Tuning a minibinder against a Nocardia nuclease-like protein

The starting design is a 72-residue minibinder that rests a helix and a sheet against its target, a putative restriction endonuclease domain-containing protein from Nocardia (possibly one domain of it).

Target sequence: MSLHNELVEIAAAMDVPEGFRADAKGDVIVVSPQRSAHWHAIFDIAFRIRVKAPGLRIESDVKVAGTGKNDKAPDISIFHINSELHASKALTFVEIVSNSSRETDYIDKPGICAAAGVPEYLIVDPEREVWTLHTEPTSVGYQTVVTEPISAPVEIAGVRVDLG

Starting design: MSEEVKQIIESVEKVLENMGYEVVKEIVKSGEDDEEFHLRLNDGKVLVINVAYFSKGFIYTRMSLVPASEVN

Predicted starting complex, target first:
Amino acid sequence: MSLHNELVEIAAAMDVPEGFRADAKGDVIVVSPQRSAHWHAIFDIAFRIRVKAPGLRIESDVKVAGTGKNDKAPDISIFHINSELHASKALTFVEIVSNSSRETDYIDKPGICAAAGVPEYLIVDPEREVWTLHTEPTSVGYQTVVTEPISAPVEIAGVRVDLG
Amino acid sequence: MSEEVKQIIESVEKVLENMGYEVVKEIVKSGEDDEEFHLRLNDGKVLVINVAYFSKGFIYTRMSLVPASEVN
């Protein structure tokens, strides 16, 4: 029996808490609350960051002050462990693109995040299978923008992270 | 360890026992936001269980089945 097929058998037989699901994904089993595919993508990426950077504060869909007239709640935001949730203290913002967020993530937010002084703004685009990292913020935008396949590791928050 | 995580670990432990494994559980890490457990199997494999807690009560558990040589 292949490793994957053994994991499928295990996952299917598990008695998980109410509102949770167990899935065999490649060579791992993931057990997590039932949510939309978009939310599962957010928390899979947040998990991948957490395992590389265990000493950082990682928040999802939490309002961050200093991101303009209305505070933005990035899909993922990264801070030092004791930081307040303010853009001036952020290490990285990450957005996972959905059809409804594409224009906002690619067009609107880079300027906002740069003006707020966010050192790193990362877009993860599952549909296009790429990530785009914006660095070197100024008042008029990011000076460096790099796009690579999702299979390539990305350097964020001082660590090397595998996104896919 | 949350009650949900306790149920998840007990469930997979029972599934492995029902498949014929002898299982020895080890607590490897007990952090505030992260936990790691190993279920050592009698055939030389280890199920490595990583738990991450996130805001809004989201609990993410990932399990990998690897040779014991990769965890010692």
């Amino acid at each position: 029996m292949s490793l994957h097929n053994e994991l499928v058998e295990i996952a299917a037989a598990m008695d998980v808490p109410e509102g949770f699901r167990a899935d065999a994904k490649g060579d791992v089993i993931v057990v997590s609350p039932q949510r939309s595919a978009h939310w599962h993508a957010i928390f899979d990426i947040a998990f991948r960051i957490r395992v590389k950077a265990p000493g950082l504060r990682i928040e999802s869909d939490v309002k961050v002050a200093g991101t303009g007239k209305n505070d933005k709640a990035p899909d993922i935001s990264i801070f030092h462990i004791n930081s307040e949730l303010h853009a001036s203290k952020a290490l990285t913002f990450v957005e996972i693109v959905s059809n409804s967020s594409r224009e906002t993530d690619y067009i609107d937010k880079p300027g906002i995040c740069a003006a707020a002084g966010v050192p790193e703004y990362l877009i993860v685009d599952p549909e296009r299978e790429v990530w785009t990292l914006h660095t070197e913020p100024t008042s008029v935008g990011y000076q460096t923008v790099v796009t690579e396949p999702i299979s390539a590791p990305v350097e964020i928050a001082g660590v090397r992270v595998d996104l896919g | 360890m949350s009650e949900e995580v306790k149920q998840i670990i007990e469930s997979v432990e029972k599934v492995l026992e029902n498949m014929g494994y002898e299982v020895v559980k080890e607590i490897v890490k007990s952090g505030e936001d992260d936990e790691e457990f190993h279920l050592r199997l009698n055939d030389g494999k280890v199920l490595v269980i990583n738990v991450a807690y996130f805001s809004k009560g989201f609990i993410y558990t990932r399990m990998s089945l690897v040779p014991a040589s990769e965890v010692n």

The binder's first helix lies along the target's I10, M14, P17 and F20. Its fifth strand pairs with the target's I29 and V31 through backbone hydrogen bonds, while side chains from its fourth and fifth strands cover the target helix bearing F43, D44, F47 and R50. All structures and binding outcomes here are computer predictions, not measurements.

Each variant mutates the binder and is compared with the parent sequence, the best design up to that point.

What happens with E4->F and S55->Y?

Prediction: The pair is expected to hurt badly. In the parent, E4 on the first helix rests against target P17 and F20, and S55 on the fourth strand hydrogen-bonds to target E59. The variant cannot be placed reliably on the target, so the effect of either aromatic ring is unknown.

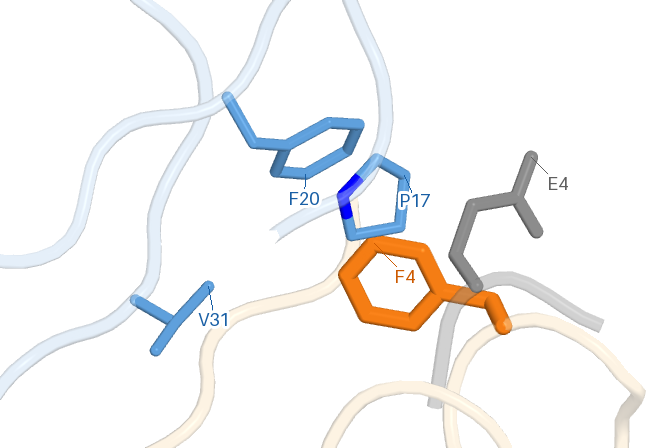
E4->F beside target P17, F20 and V31, with the old side chain gray, the new one orange and the target's residues blue. Each close-up shows one of several predicted models, with close polar atoms joined by dashes; the text counts only contacts that most of the models share.

How do D33->N and F58->L fare?

Prediction: They are expected to help, and both are carried forward. On the fifth strand, F58 touches target S32, P33 and F43, whereas leucine lies against W39 and F43, perhaps fitting that aromatic patch better. Loop residue 33 keeps its backbone hydrogen bond to target R50, and binder R62 gains a salt bridge with target D44.

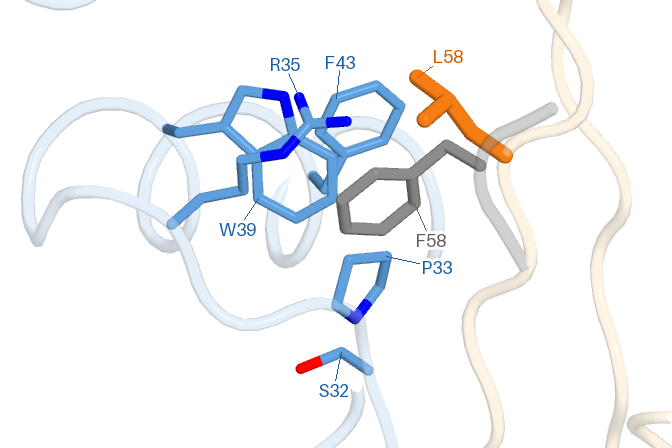
F58->L among target S32, P33, W39 and F43.

What about E32->I with K45->R?

Prediction: This variant is expected to help and becomes the parent sequence. On the fourth strand, K45 only grazes target E6, but arginine forms a salt bridge with it, plausibly through its longer reach. Loop residue 32 has no lasting target contact in either form. Binder N33 also trades its hydrogen bond with target R50 for one to the backbone of P54.

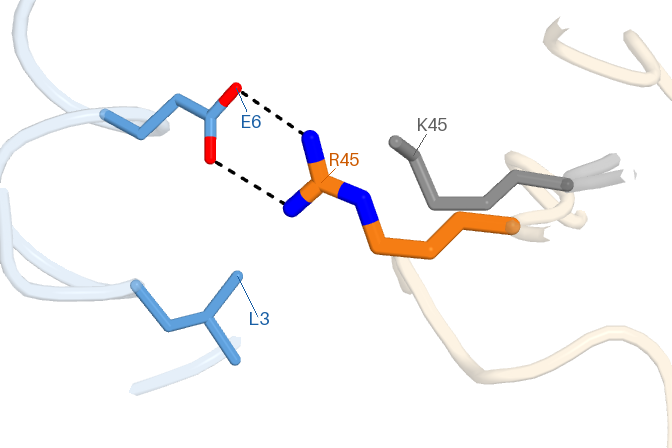
K45->R near target L3 and E6.

What follows from I8->Y and R62->M?

Prediction: Together they are expected to hurt a great deal, so the parent stays. Methionine keeps fifth-strand R62's packing against target V28 and F47 but cannot form its salt bridge with D44. Tyrosine touches the same target P17, F20 and V31 as I8, yet neighboring binder Q7 loses its hydrogen bonds to the target backbone, possibly because the ring nudges the helix.

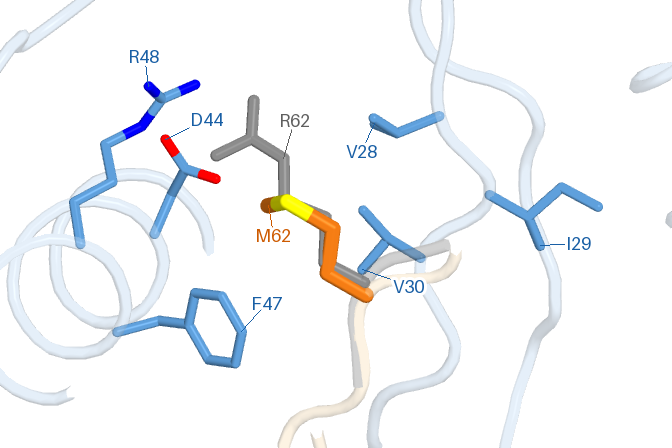
R62->M with target V28, D44, F47 and R48.

How does the binder take I8->M, L16->M and F54->L?

Prediction: The trio is expected to hurt heavily and is dropped. Both methionines keep their predecessors' contacts along the first helix. On the fourth strand, F54 spans target F43, A46, R50 and I58, while leucine reaches only A46. That lost coverage is the likeliest cause.

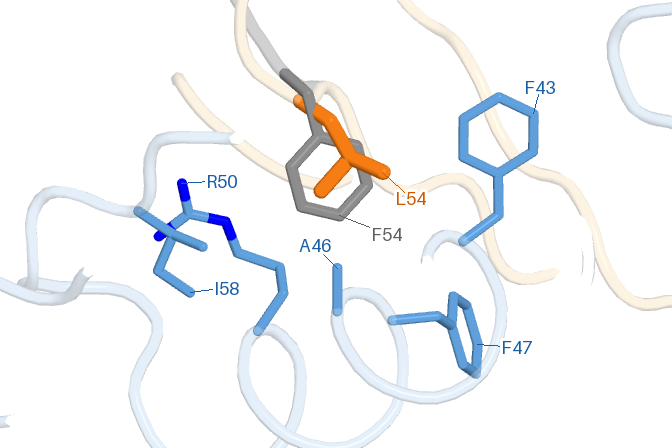
F54->L facing target F43, A46, R50 and I58.

What do D34->S, Y60->L and S64->E bring?

Prediction: They are expected to hurt considerably, and none is kept. Y60, on the fifth strand, lies across target V30, S32, F43, D44 and F47. Leucine gives up V30 and D44, suggesting it is too small for the site. Serine loses D34's faint touch on target R50 and P54, while glutamate at 64 settles against target V28.

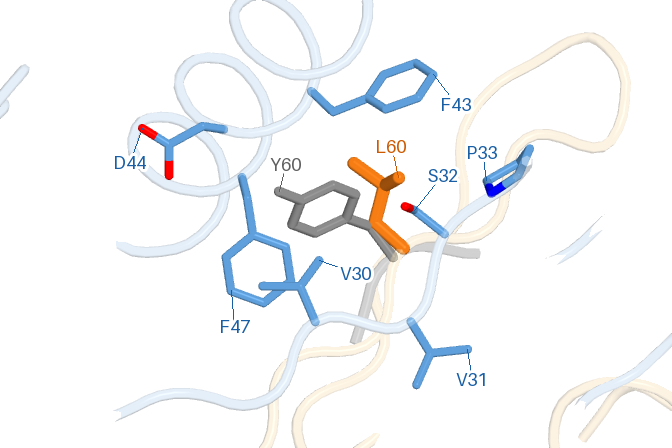
Y60->L amid target V30, S32, F43, D44 and F47.

Where do E4->K and L65->A lead?

Prediction: This pair is expected to hurt sharply, leaving the parent in place. Lysine retains E4's contacts with target P17 and F20 despite the reversed charge. L65, on the fifth strand, nestles against target L3 and L7, whereas alanine hardly reaches L3, which probably leaves that greasy patch uncovered.

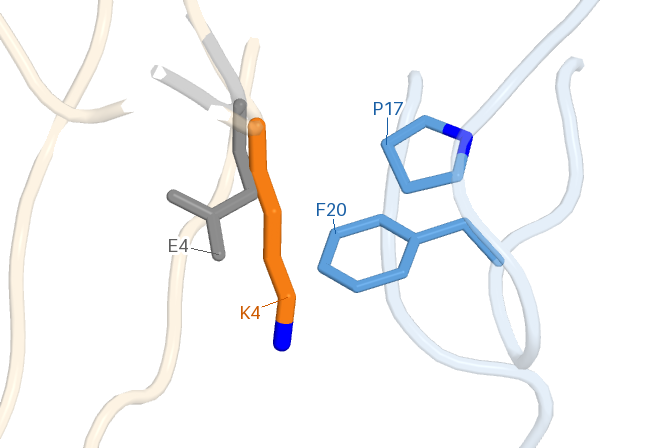
E4->K next to target P17 and F20.

What is the effect of N33->E, I59->L and R62->K?

Prediction: The combination is expected to hurt greatly and is set aside. Lysine preserves the salt bridge with target D44, and leucine at 59 still meets target F20. Glutamate swaps N33's hydrogen bond to target P54 for a backbone bond to R50, and binder F54 slips off target F43. These modest shifts do not clearly explain so large a loss.

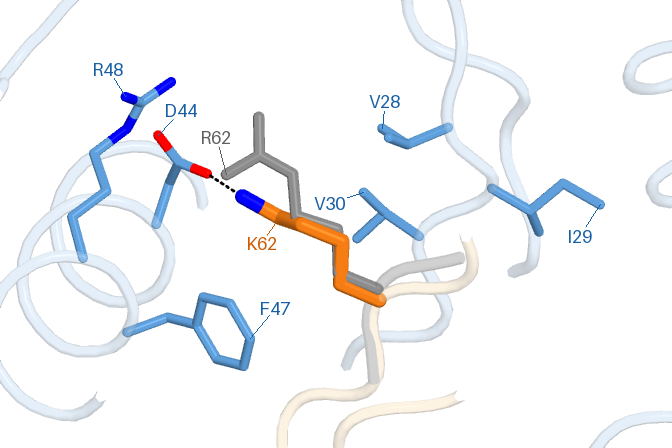
R62->K with target V28, V30, D44, F47 and R48.

How do Q7->H, Y21->M and F54->H turn out?

Prediction: They are expected to hurt severely, and the parent stands. Q7 hydrogen-bonds to the backbone of target D15 and V16, but histidine keeps only the D15 bond. Methionine lacks the hydroxyl that links loop residue Y21 to target E6. Histidine at 54 holds none of phenylalanine's contacts, perhaps being too polar for that largely hydrophobic surface.

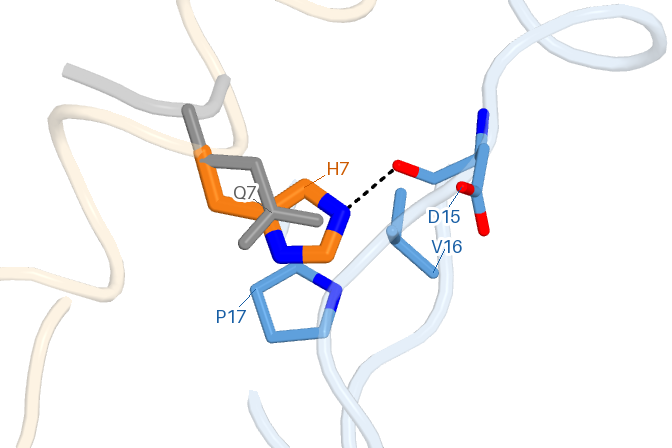
Q7->H alongside target D15, V16 and P17.

What comes of L16->V and R45->E?

Prediction: These are expected to hurt substantially and are discarded. Glutamate replaces R45's salt bridge to target E6 with two negative charges close together, which likely repel. On the first helix, the shorter valine only brushes target I10, which L16 presses against.

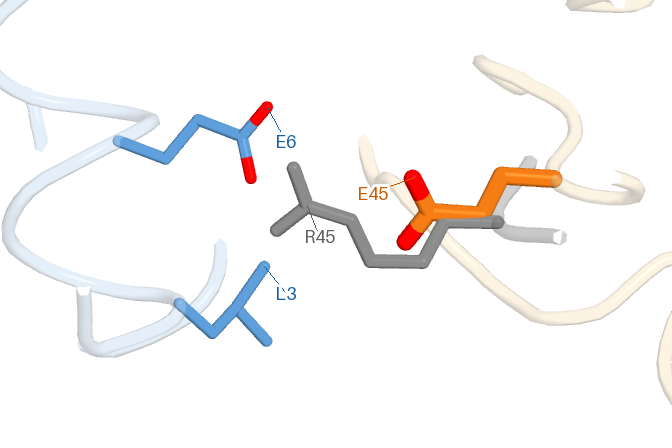
R45->E near target L3 and E6.

What about Y60->K with L65->F?

Prediction: The variant is expected to hurt badly, so it goes no further. Lysine keeps most of Y60's neighbors and forms a salt bridge with target D44, but a flexible charged chain may be a poor substitute for a ring beside target F43 and F47. Phenylalanine at 65 shifts from target L3 and L7 to L7 and I10, and may share the blame.

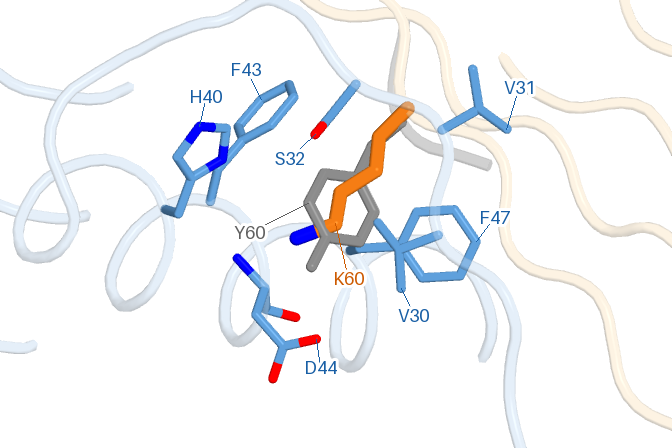
Y60->K with target V30, F43, D44 and F47.

How do Y60->D and M63->F fare?

Prediction: They are expected to hurt by a wide margin, and neither is retained. Of Y60's partners, aspartate keeps only target F47, and its charge probably suits neither the hydrophobic surface nor target D44. Phenylalanine at 63 maintains the strand pairing with target I29 and adds contact with M14 and V31, without rescuing the variant.

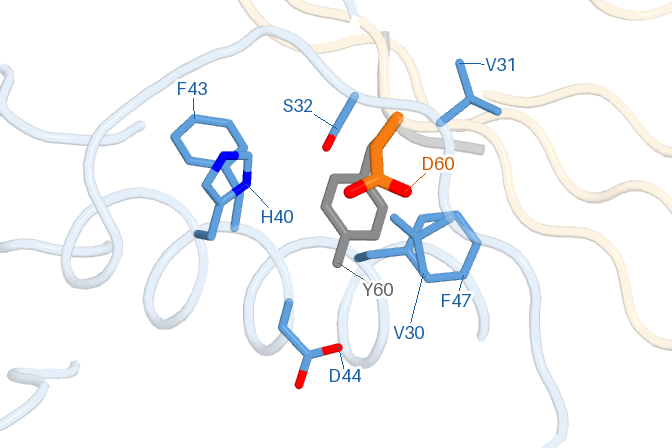
Y60->D among target V30, F43, D44 and F47.

What happens with L16->Y and L58->G?

Prediction: This pairing is expected to hurt heavily and is abandoned. Tyrosine at 16 still meets target I10, though binder Y21 loses its hydrogen bond to target E6. Glycine has no side chain to fill L58's place against target W39 and F43, and its flexibility may also loosen the strand.

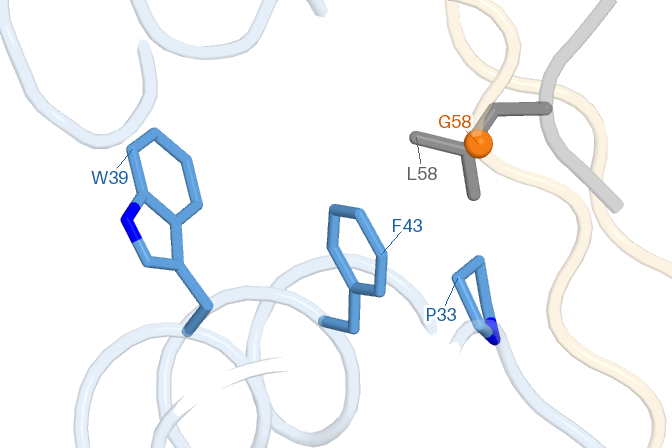
L58->G opposite target P33, W39 and F43.

What do M19->R, D34->T and M63->I bring?

Prediction: The three are expected to help, giving a new parent sequence. Arginine on the first helix keeps M19's contact with target I10 and adds a salt bridge to E9. Threonine on the third strand rests against target R50, which D34 only skims. Isoleucine, well suited to strands, preserves the pairing with target I29 and also reaches M14. Any of these could contribute.

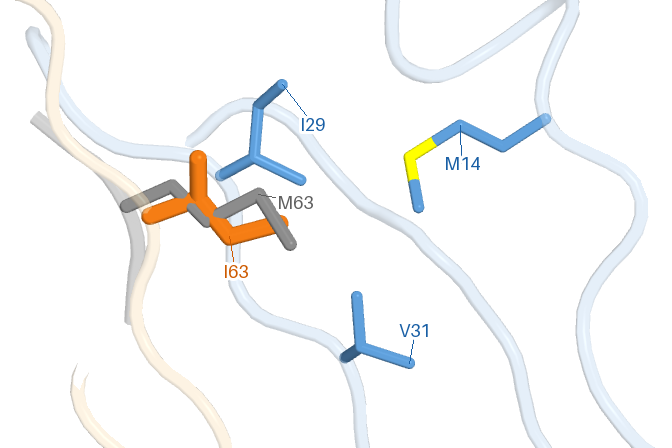
M63->I with target M14, I29 and V31.

What follows from S55->T, T61->L and I63->M?

Prediction: They are expected to hurt, so the parent is unchanged. Threonine loses S55's hydrogen bond to target E59, and methionine at 63 gives up target M14. Leucine at 61 keeps the backbone pairing with target V31 and adds side-chain contact there, apparently too little to compensate.

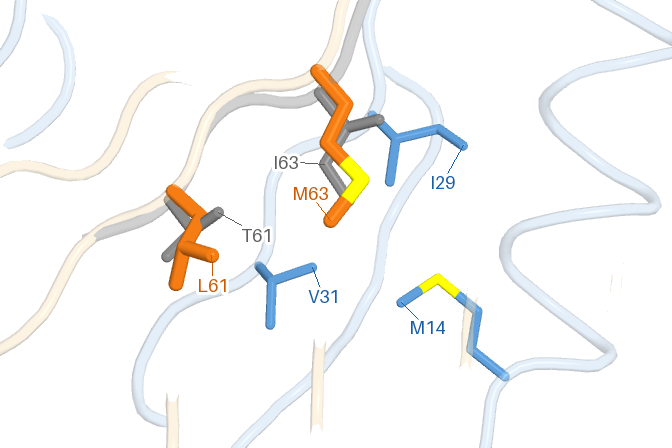
I63->M and T61->L beside target M14, I29 and V31.

Where do E4->Q, T34->G and L65->V lead?

Prediction: This set is expected to hurt and is not adopted. Glutamine at 4 still touches target P17 and F20, and valine at 65 still touches L3, but glycine loses T34's contact with target R50. Binder R62's salt bridge to target D44 and binder I63's contact with target M14 also disappear, so the cost may be spread around.

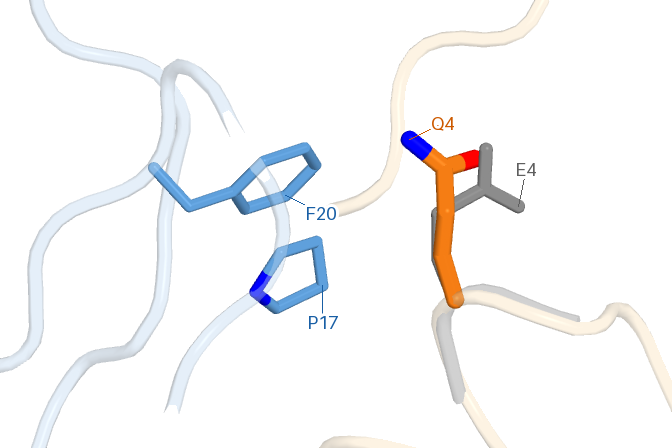
E4->Q next to target P17 and F20.

How do Q7->M, Y60->A and I63->V turn out?

Prediction: They are expected to hurt greatly, and the parent remains. Y60 here covers target V30, S32, W39, F43 and F47, while alanine touches only F47, probably leaving a hollow. Valine at 63 falls short of target M14. Methionine at 7 keeps glutamine's contact with target P17.

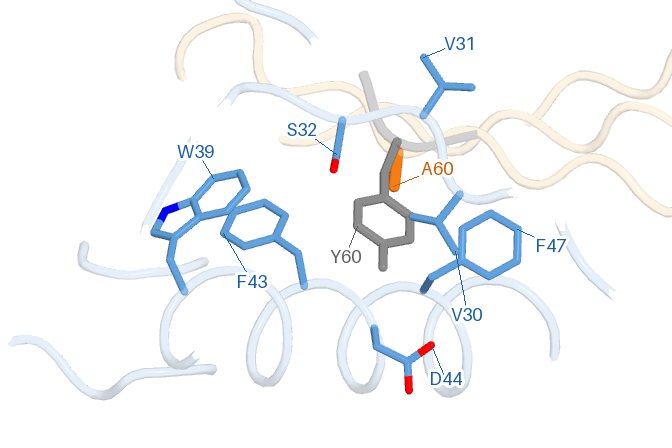
Y60->A amid target V30, S32, W39, F43 and F47.

The best design overall carries M19->R, E32->I, D33->N, D34->T, K45->R, F58->L and M63->I. It is predicted to bind far better than the start, with a confidently modelled interface.

Final design: MSEEVKQIIESVEKVLENRGYEVVKEIVKSGINTEEFHLRLNDGRVLVINVAYFSKGLIYTRISLVPASEVN

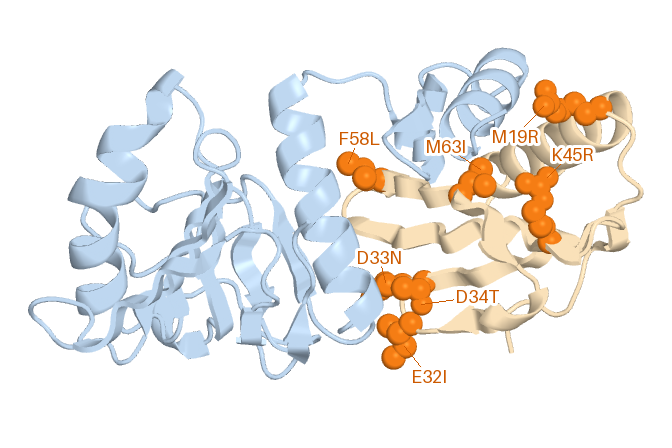
The whole final complex, with the target pale blue, the binder pale orange and side chains that differ from the start as orange spheres.

What does this target want from a binder?

Since mutations always come in groups, individual preferences are inferences. The predictions favor a hydrophobic face over target W39, F43, A46 and F47, built from aromatic binder F54 and Y60 and aliphatic L58. Beside it, they favor backbone pairing from binder T61 and I63 to target V31 and I29, with I63 also reaching M14 and L65 covering L3. The binder's helix supplies nonpolar I8, V12 and V15 along the target stretch from I10 to P17.

Around this core, the predictions favor arginines at binder positions 19, 45 and 62, facing target E9, E6 and D44, plus hydrogen bonds from binder Y21 and S55 to target E6 and E59. They disfavor shrinking binder positions 54, 58, 60 or 65, replacing the rings at 54 and 60 with polar or charged side chains, and placing an acid opposite target E6.